Interviewer: The binder, an antibody Fv, covers a patch of helices and loops on an HTH cro/C1-type domain-containing protein.

The target is: MFVKPNAFMLLREERLKQRLTQRELAKKMGFNSPQRLANIEYGHGNLTLENALIAAKALNVSSSLFISDKVKQYV

The starting design is: VH: EVKLVESGGDLVKPGGSLKLSCAASGFTFSSYDMSWVRQTPDKRLEWVATIPRSGGVTYYPDSVKGRFTISRDNAKNTLYLQIDSLKSEDTAIYFCARINYTGGMDYWGQGTSVTVSS VL: DIVMTQSPATLSVTPGDRVSLSCRASQTVSSYLHWYQQKSHESPRLLIKFAKELQSGIPSRFSGSGSGSDFTLSINSVEPEDVGVYYCQNTQRLPFTFGGGTKLEIK

Backbone model:
């Protein structure tokens, strides 16, 4: 399992699709400030596997939006 | 076979505009993120724009932000780059590139040449 | 911005030599590092993805190693057709910066 290289773009797209502000989503993800989420979404921060899973839960989407399964790559 | 063909490069004056196109074939275009990369006369490569497969967001370096606009038409299998307020430092060969699952650019077009000269 | 520094700038070799090209990132890029080859009058072509994975259709004499900030492209027996410029690229963080390139020449 690994976080997709484009996961930060997909995260931003999904947040905008749900009409959430960065502040609202950062709060749902347990971040202390929206700036941490902004750094991630603009490609300047690191979207870790842990935070990708937290983002998927906060957005109520499948974690497969952000994370690639190595088994699927070999099918 | 995967094929990317850029067009629209030209000789333009500073302050001018161009719209570049990239025609894609041989793969499901709507399944891939796409980028534009330019190569300046000194042979340096510079990434200038990225758009995910859905087209919902776009990304640029500071050097072109506000002047360049990447877009895509998935029904026409075409990627675009609108380049406005052209400067001499925008002189380059502009390549269209497909991004694979690793973030690497696994297929590149032949490039289209943009020359900005007063 | 992450600065990608490639060395040497030019490498002159004899066919059959084993060569190593260096790419260093100013900050960690984890494994989001890719290698490209550009021959004269051609577009770049992907050689190595994710620092170590050989792209389909690329000869097995090419290999990549390293992670984090220090990366190497190796050619275990250089062929005359390998002449060209080699670029590394960060895709960990925007902007997606390229190194300045290493020119490989045959003596």
């Amino acid at each position: 399992m690994f976080v997709k290289p484009n996961a930060f773009m997909l995260l931003r797209e999904e947040r905008l699709k749900q009409r959430l502000t960065q502040r609202e989503l950062a709060k749902k993800m347990g971040f202390n400030s929206p700036q941490r989420l902004a750094n991630i979404e603009y490609g300047h921060g690191n979207l870790t596997l842990e935070n990708a899973l937290i983002a998927a839960k906060a957005l109520n989407v499948s974690s497969s939006l952000f994370i690639s399964d190595k088994v699927k790559q070999y099918v | 076979e995967v094929k990317l063909v850029e067009s629209g490069g030209d000789l333009v004056k500073p302050g001018g505009s161009l719209k570049l196109s990239c025609a894609a074939s041989g793969f499901t275009f709507s399944s891939y993120d796409m980028s534009w990369v330019r190569q300046t006369p000194d042979k340096r490569l510079e990434w200038v724009a990225t758009i995910p497969r859905s087209g919902g967001v776009t990304y640029y370096p500071d050097s072109v932000k506000g002047r360049f606009t990447i877009s895509r038409d998935n029904a026409k299998n075409t990627l675009y780059l609108q380049i406005d307020s052209l400067k001499s430092e925008d002189t380059a060969i502009y390549f269209c590139a497909r991004i694979n699952y690793t973030g690497g650019m696994d297929y590149w077009g032949q490039g289209t040449s943009v020359t900005v000269s007063s | 911005d992450i600065v990608m520094t490639q060395s040497p700038a030019t490498l002159s070799v004899t066919p059959g030599d084993r060569v190593s090209l260096s790419c260093r990132a100013s900050q960690t890029v984890s494994s989001y590092l890719h290698w490209y080859q550009q021959k004269s009058h051609e577009s770049p072509r992907l050689l190595i993805k994710f620092a170590k994975e050989l792209q389909s259709g690329i000869p097995s004499r090419f290999s990549g190693s390293g992670s984090g900030s220090d990366f190497t492209l190796s050619i275990n027996s250089v062929e005359p057709e390998d002449v060209g410029v080699y670029y590394c690229q960060n895709t960990q963080r925007l902007p997606f910066t390229f190194g300045g390139g290493t020119k490989l020449e045959i003596k």

What holds them together?

Designer: The heavy chain (HC) meets target N6, M9 and E13, the light chain (LC) meets P5 and G43, and both touch F8. Numbering is sequential along each chain, and binder residues carry chain labels. All structures and binding changes here come from computation, not the lab.

Interviewer: The first round tries P to R at HC position 52 and S to T at 54. How does affinity respond?

Designer: Predicted affinity drops sharply, and no reliable pose emerges. In CDR-H2, HC P52 rested against target M9 and E13, while HC S54 hydrogen-bonded to E13. Either replacement could be responsible.

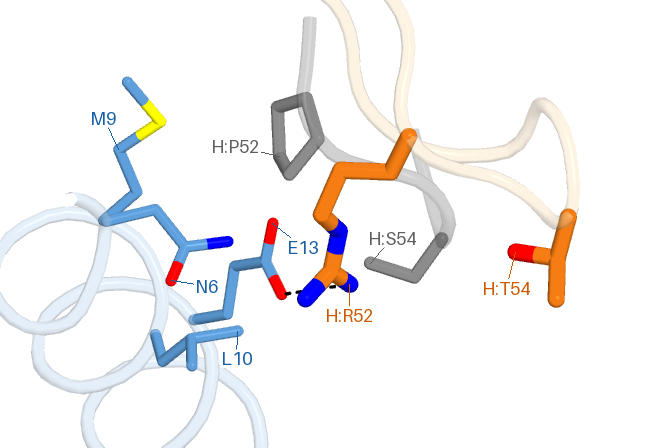
HC P52 to R and S54 to T near target M9 and E13, with old side chains gray, new ones orange and target residues blue. The close-ups each come from a single predicted structure, whose polar contacts are dashed; the discussion ignores those that don't recur across predictions.

Interviewer: With G to P at HC position 55, which way would binding move?

Designer: Far downward, the model suggests, with no dependable pose. Glycine only grazed target E13, so proline's rigid backbone may distort the loop.

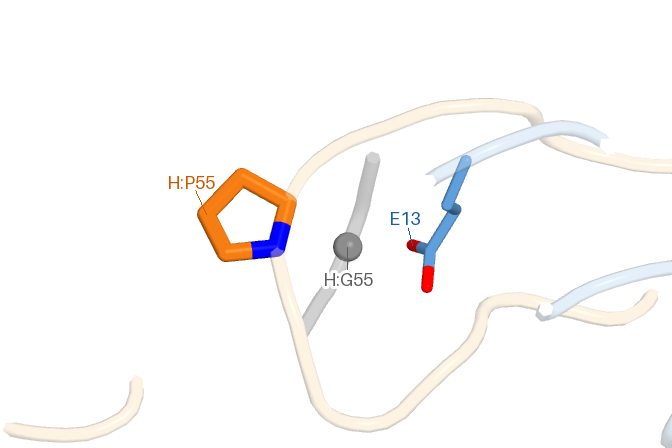
HC G55 to P near target E13, overlaid on the earlier pose.

Interviewer: Is P to L at HC position 52, with G to S at 56, an upgrade?

Designer: Yes, a predicted upgrade, and the new incumbent. Leucine keeps target M9 and E13 and adds hydrophobic L10. Serine packs and hydrogen-bonds with E13, where glycine offered a backbone bond. Either or both may help.

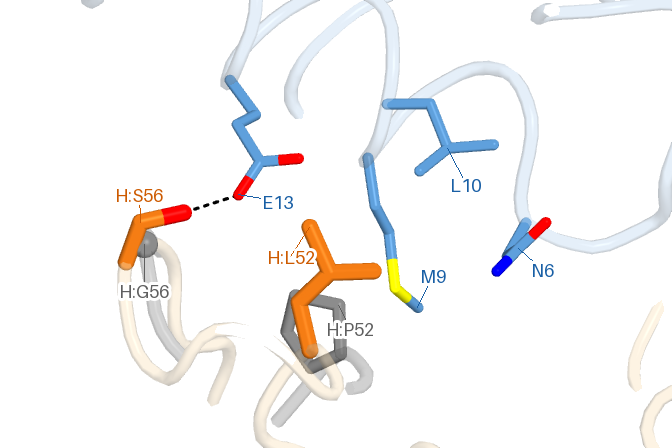
HC P52 to L and G56 to S beside target M9, L10 and E13.

Interviewer: Evaluate Y to R at HC position 59.

Designer: Predicted affinity increases, so this becomes the incumbent. Like tyrosine, arginine lies against target F8, M9 and Y42 and hydrogen-bonds to the E41 backbone, despite the like charge of R12 nearby. HC L52 gains N6, HC V57 gains M9, and LC F96 trades M9 for F8. That resettling may explain the gain.

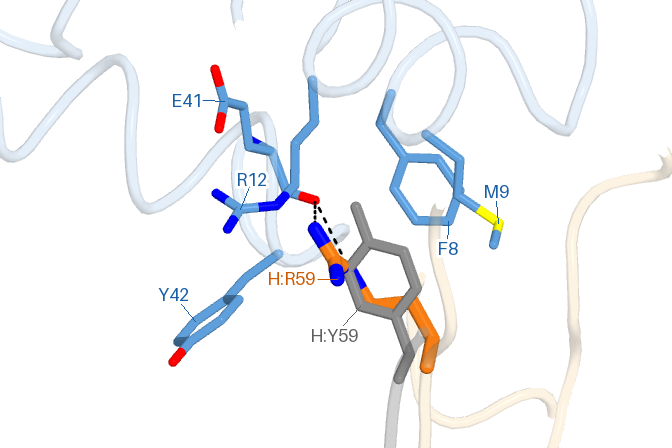
HC Y59 to R among target F8, M9, R12, E41 and Y42.

Interviewer: Suppose the incumbent acquires V to Y at HC position 57?

Designer: Modelled binding falls steeply, leaving no trustworthy pose. Valine nestled against target M9, R12 and E13, where a large ring probably cannot fit.

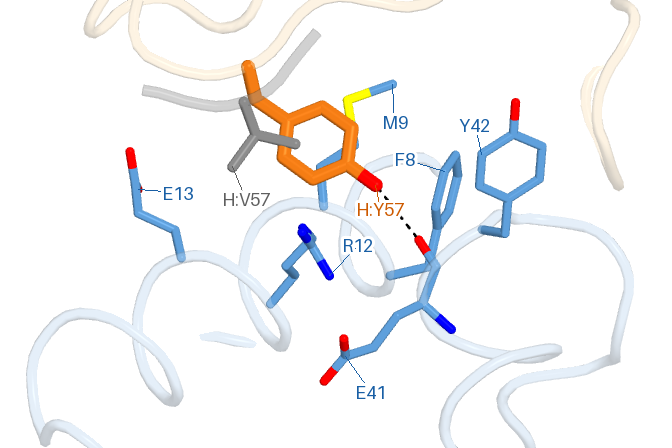
HC V57 to Y beside target M9, R12 and E13.

Interviewer: Is R to H at HC position 59 an upgrade?

Designer: No, a large predicted downgrade. Histidine keeps target F8, M9 and Y42 but loses the E41 backbone bond, and HC L52 loses N6. Arginine and tyrosine both reach E41; histidine is probably too short.

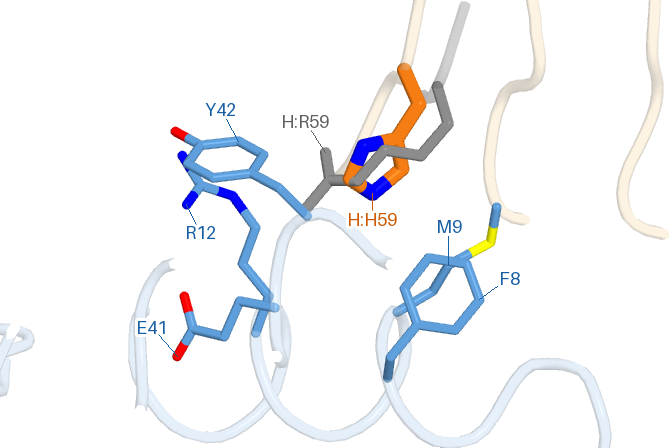
HC R59 to H near target F8, M9, E41 and Y42.

Interviewer: Assess Y to H at HC position 32 with L to R at 52.

Designer: Predicted affinity plunges, and placement becomes uncertain. HC Y32 had no stable contact, whereas HC L52 touched target N6, M9, L10 and E13. Both arginine variants at 52 fare badly, suggesting charge or length suits that partly greasy spot poorly, though neither isolates it.

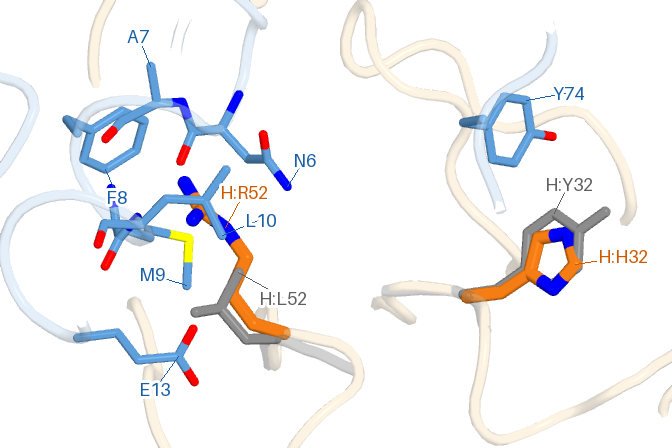
HC Y32 to H and L52 to R near target N6, M9, L10 and E13, overlaid on the earlier pose.

Interviewer: Where would binding go with L to F at LC position 94 and F to Y at 96?

Designer: Well downward, in the prediction. In CDR-L3, LC F94 keeps leucine's contacts with target F8 and G43 and adds M9. But LC Y96 gives up F8 and merely brushes P5, and HC R59 loses F8 too. Poorer packing around that ring may be the cost.

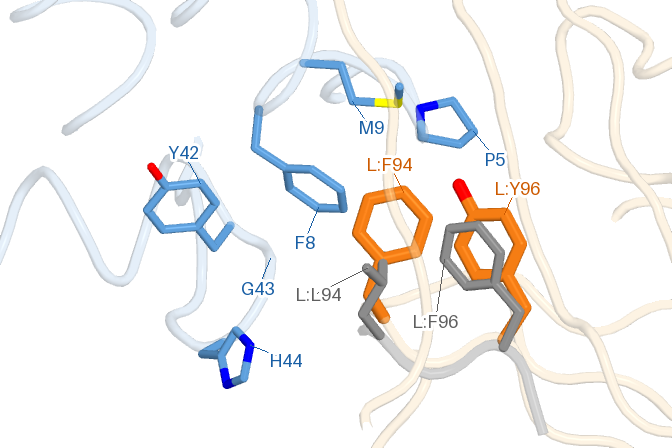
LC L94 to F and F96 to Y around target P5, F8, M9 and G43.

Interviewer: Is S to D at HC position 54, with S to P at 56, an upgrade?

Designer: No, a severe predicted downgrade, without a credible pose. Both serines hydrogen-bonded to target E13. Aspartate could repel it, and proline cannot donate such a bond.

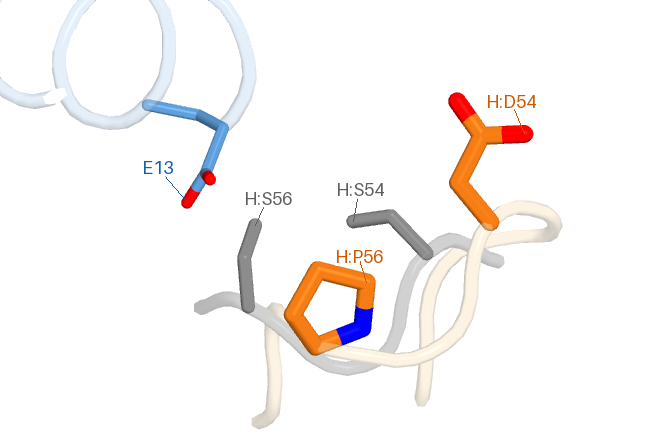
HC S54 to D and S56 to P beside target E13.

Interviewer: Evaluate N to T at HC position 100.

Designer: Computed affinity decreases greatly. This CDR-H3 asparagine leaned on target Y74, while threonine makes no lasting contact. Its branched shape may suit the loop poorly.

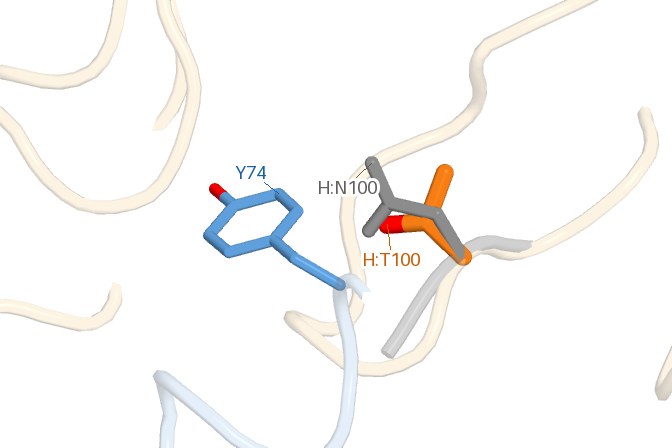
HC N100 to T near target Y74.

Interviewer: What if the incumbent takes L to F at LC position 94 alone?

Designer: Binding is expected to fall a long way. Phenylalanine keeps the backbone bond to target G43 but leaves F8 for Y42 and H44, and HC L52 loses N6. Leucine seems the better fit.

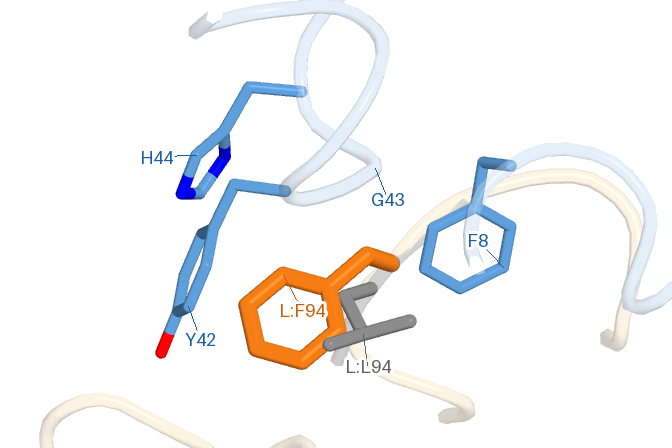
LC L94 to F among target F8, Y42, G43 and H44.

Interviewer: Is D to S at HC position 33, with R to Y at 59, an upgrade?

Designer: No, a major predicted downgrade, with no settled pose. Tyrosine at 59 held a pose earlier, so losing the hydrogen bond from HC D33 to target N6 plausibly contributes.

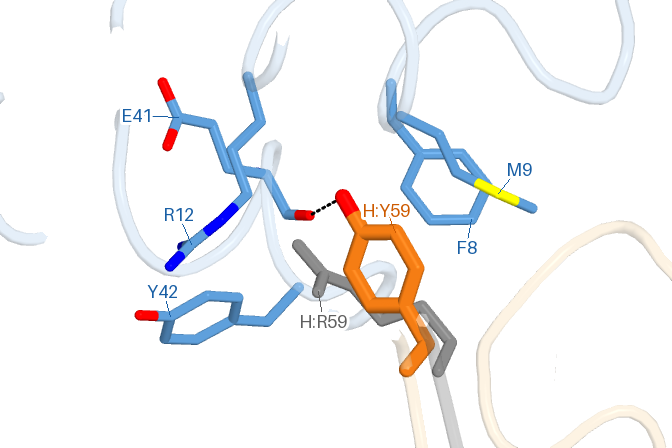
HC R59 to Y near target F8, M9, E41 and Y42.

Interviewer: Assess G to L at HC position 103 with L to F at LC position 94.

Designer: Predicted affinity drops heavily. Glycine skimmed target P5; leucine presses on P5, N6 and F8. The binder shifts: LC F94 loses the G43 bond, HC R59 loses F8 and M9, and HC L52 loses N6. Crowding is plausible, but LC F94 is costly even alone.

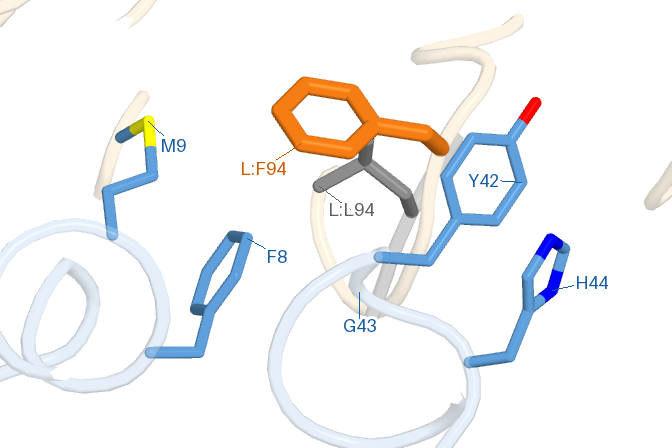
LC L94 to F near target F8, M9, Y42 and G43.

Interviewer: Which way with T to L at HC position 58 and N to F at 100?

Designer: Steeply downward, by the model, with no convincing pose. Threonine hardly reached target M9, and asparagine touched Y74. The contacts cannot assign blame.

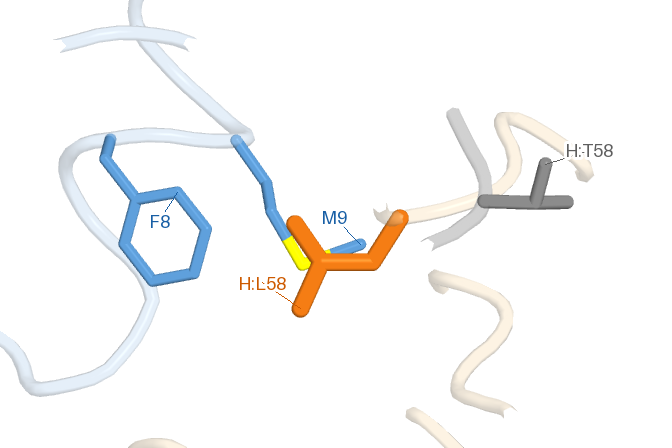
HC T58 to L near target F8 and M9, overlaid on the earlier pose.

Interviewer: Is R to Y at HC position 59, with N to Y at 100, an upgrade?

Designer: No, a large predicted downgrade, and the pose is unresolved. This undoes an earlier gain and again replaces the asparagine beside target Y74, where a ring may fit poorly.

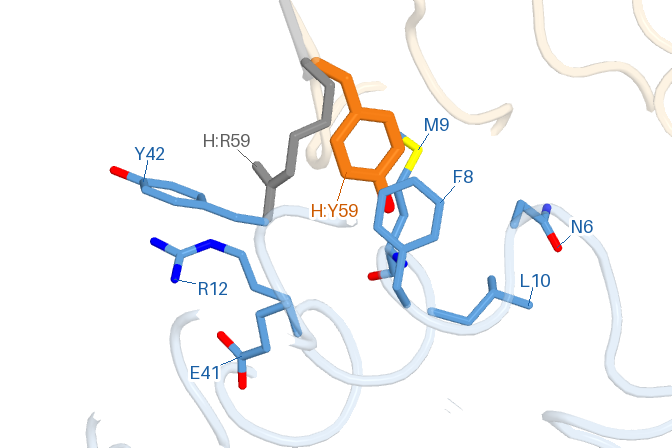
HC R59 to Y near target F8, M9, E41 and Y42, overlaid on the earlier pose.

Interviewer: Evaluate S to Y at HC position 31.

Designer: Predicted affinity decreases. Neither CDR-H1 residue touches the target consistently, so contacts don't explain it.

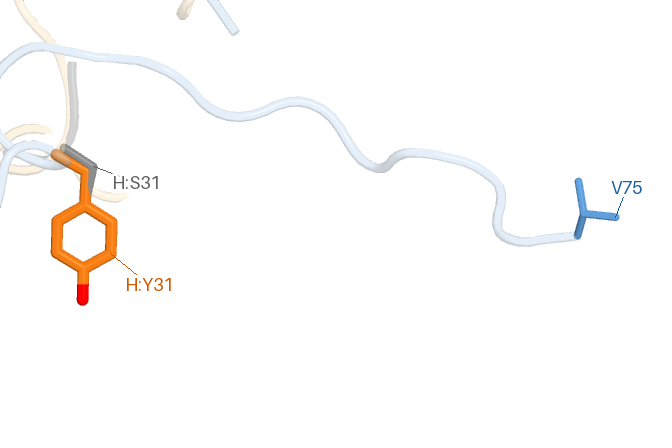
HC S31 to Y near target V75.

Interviewer: Which design comes out best?

Designer: The one carrying HC L52, S56 and R59. It is predicted to bind better than the start, with moderate confidence in the interface.

Its sequence is: VH: EVKLVESGGDLVKPGGSLKLSCAASGFTFSSYDMSWVRQTPDKRLEWVATILRSGSVTRYPDSVKGRFTISRDNAKNTLYLQIDSLKSEDTAIYFCARINYTGGMDYWGQGTSVTVSS VL: DIVMTQSPATLSVTPGDRVSLSCRASQTVSSYLHWYQQKSHESPRLLIKFAKELQSGIPSRFSGSGSGSDFTLSINSVEPEDVGVYYCQNTQRLPFTFGGGTKLEIK

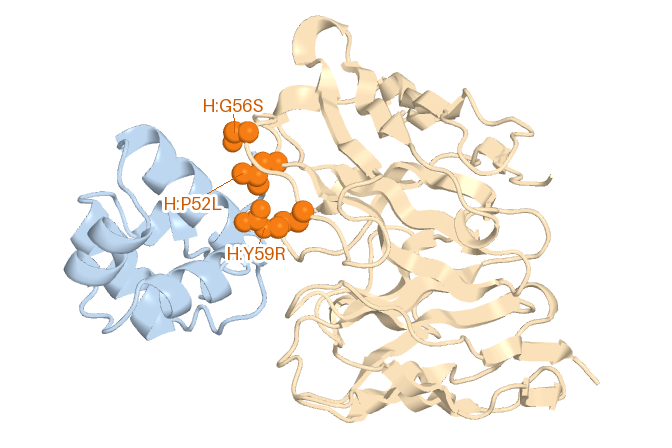
The final complex, with the target pale blue, the binder pale orange and changed side chains as orange spheres.

Interviewer: What does this target want?

Designer: The predictions favor compact hydrophobic side chains, HC L52 and V57, over target M9, and LC L94 and F96 against F8. They favor small hydrogen-bond donors at HC 54 and 56 for E13, and arginine at HC 59 reaching the E41 backbone. Keep HC D33 for N6 and HC N100 for Y74. Avoid proline at HC 55, histidine at HC 59 and rings at HC 57 or LC 94. Arginine at HC 52 and acid beside target E13 also look unfavorable, though each appears only in combination.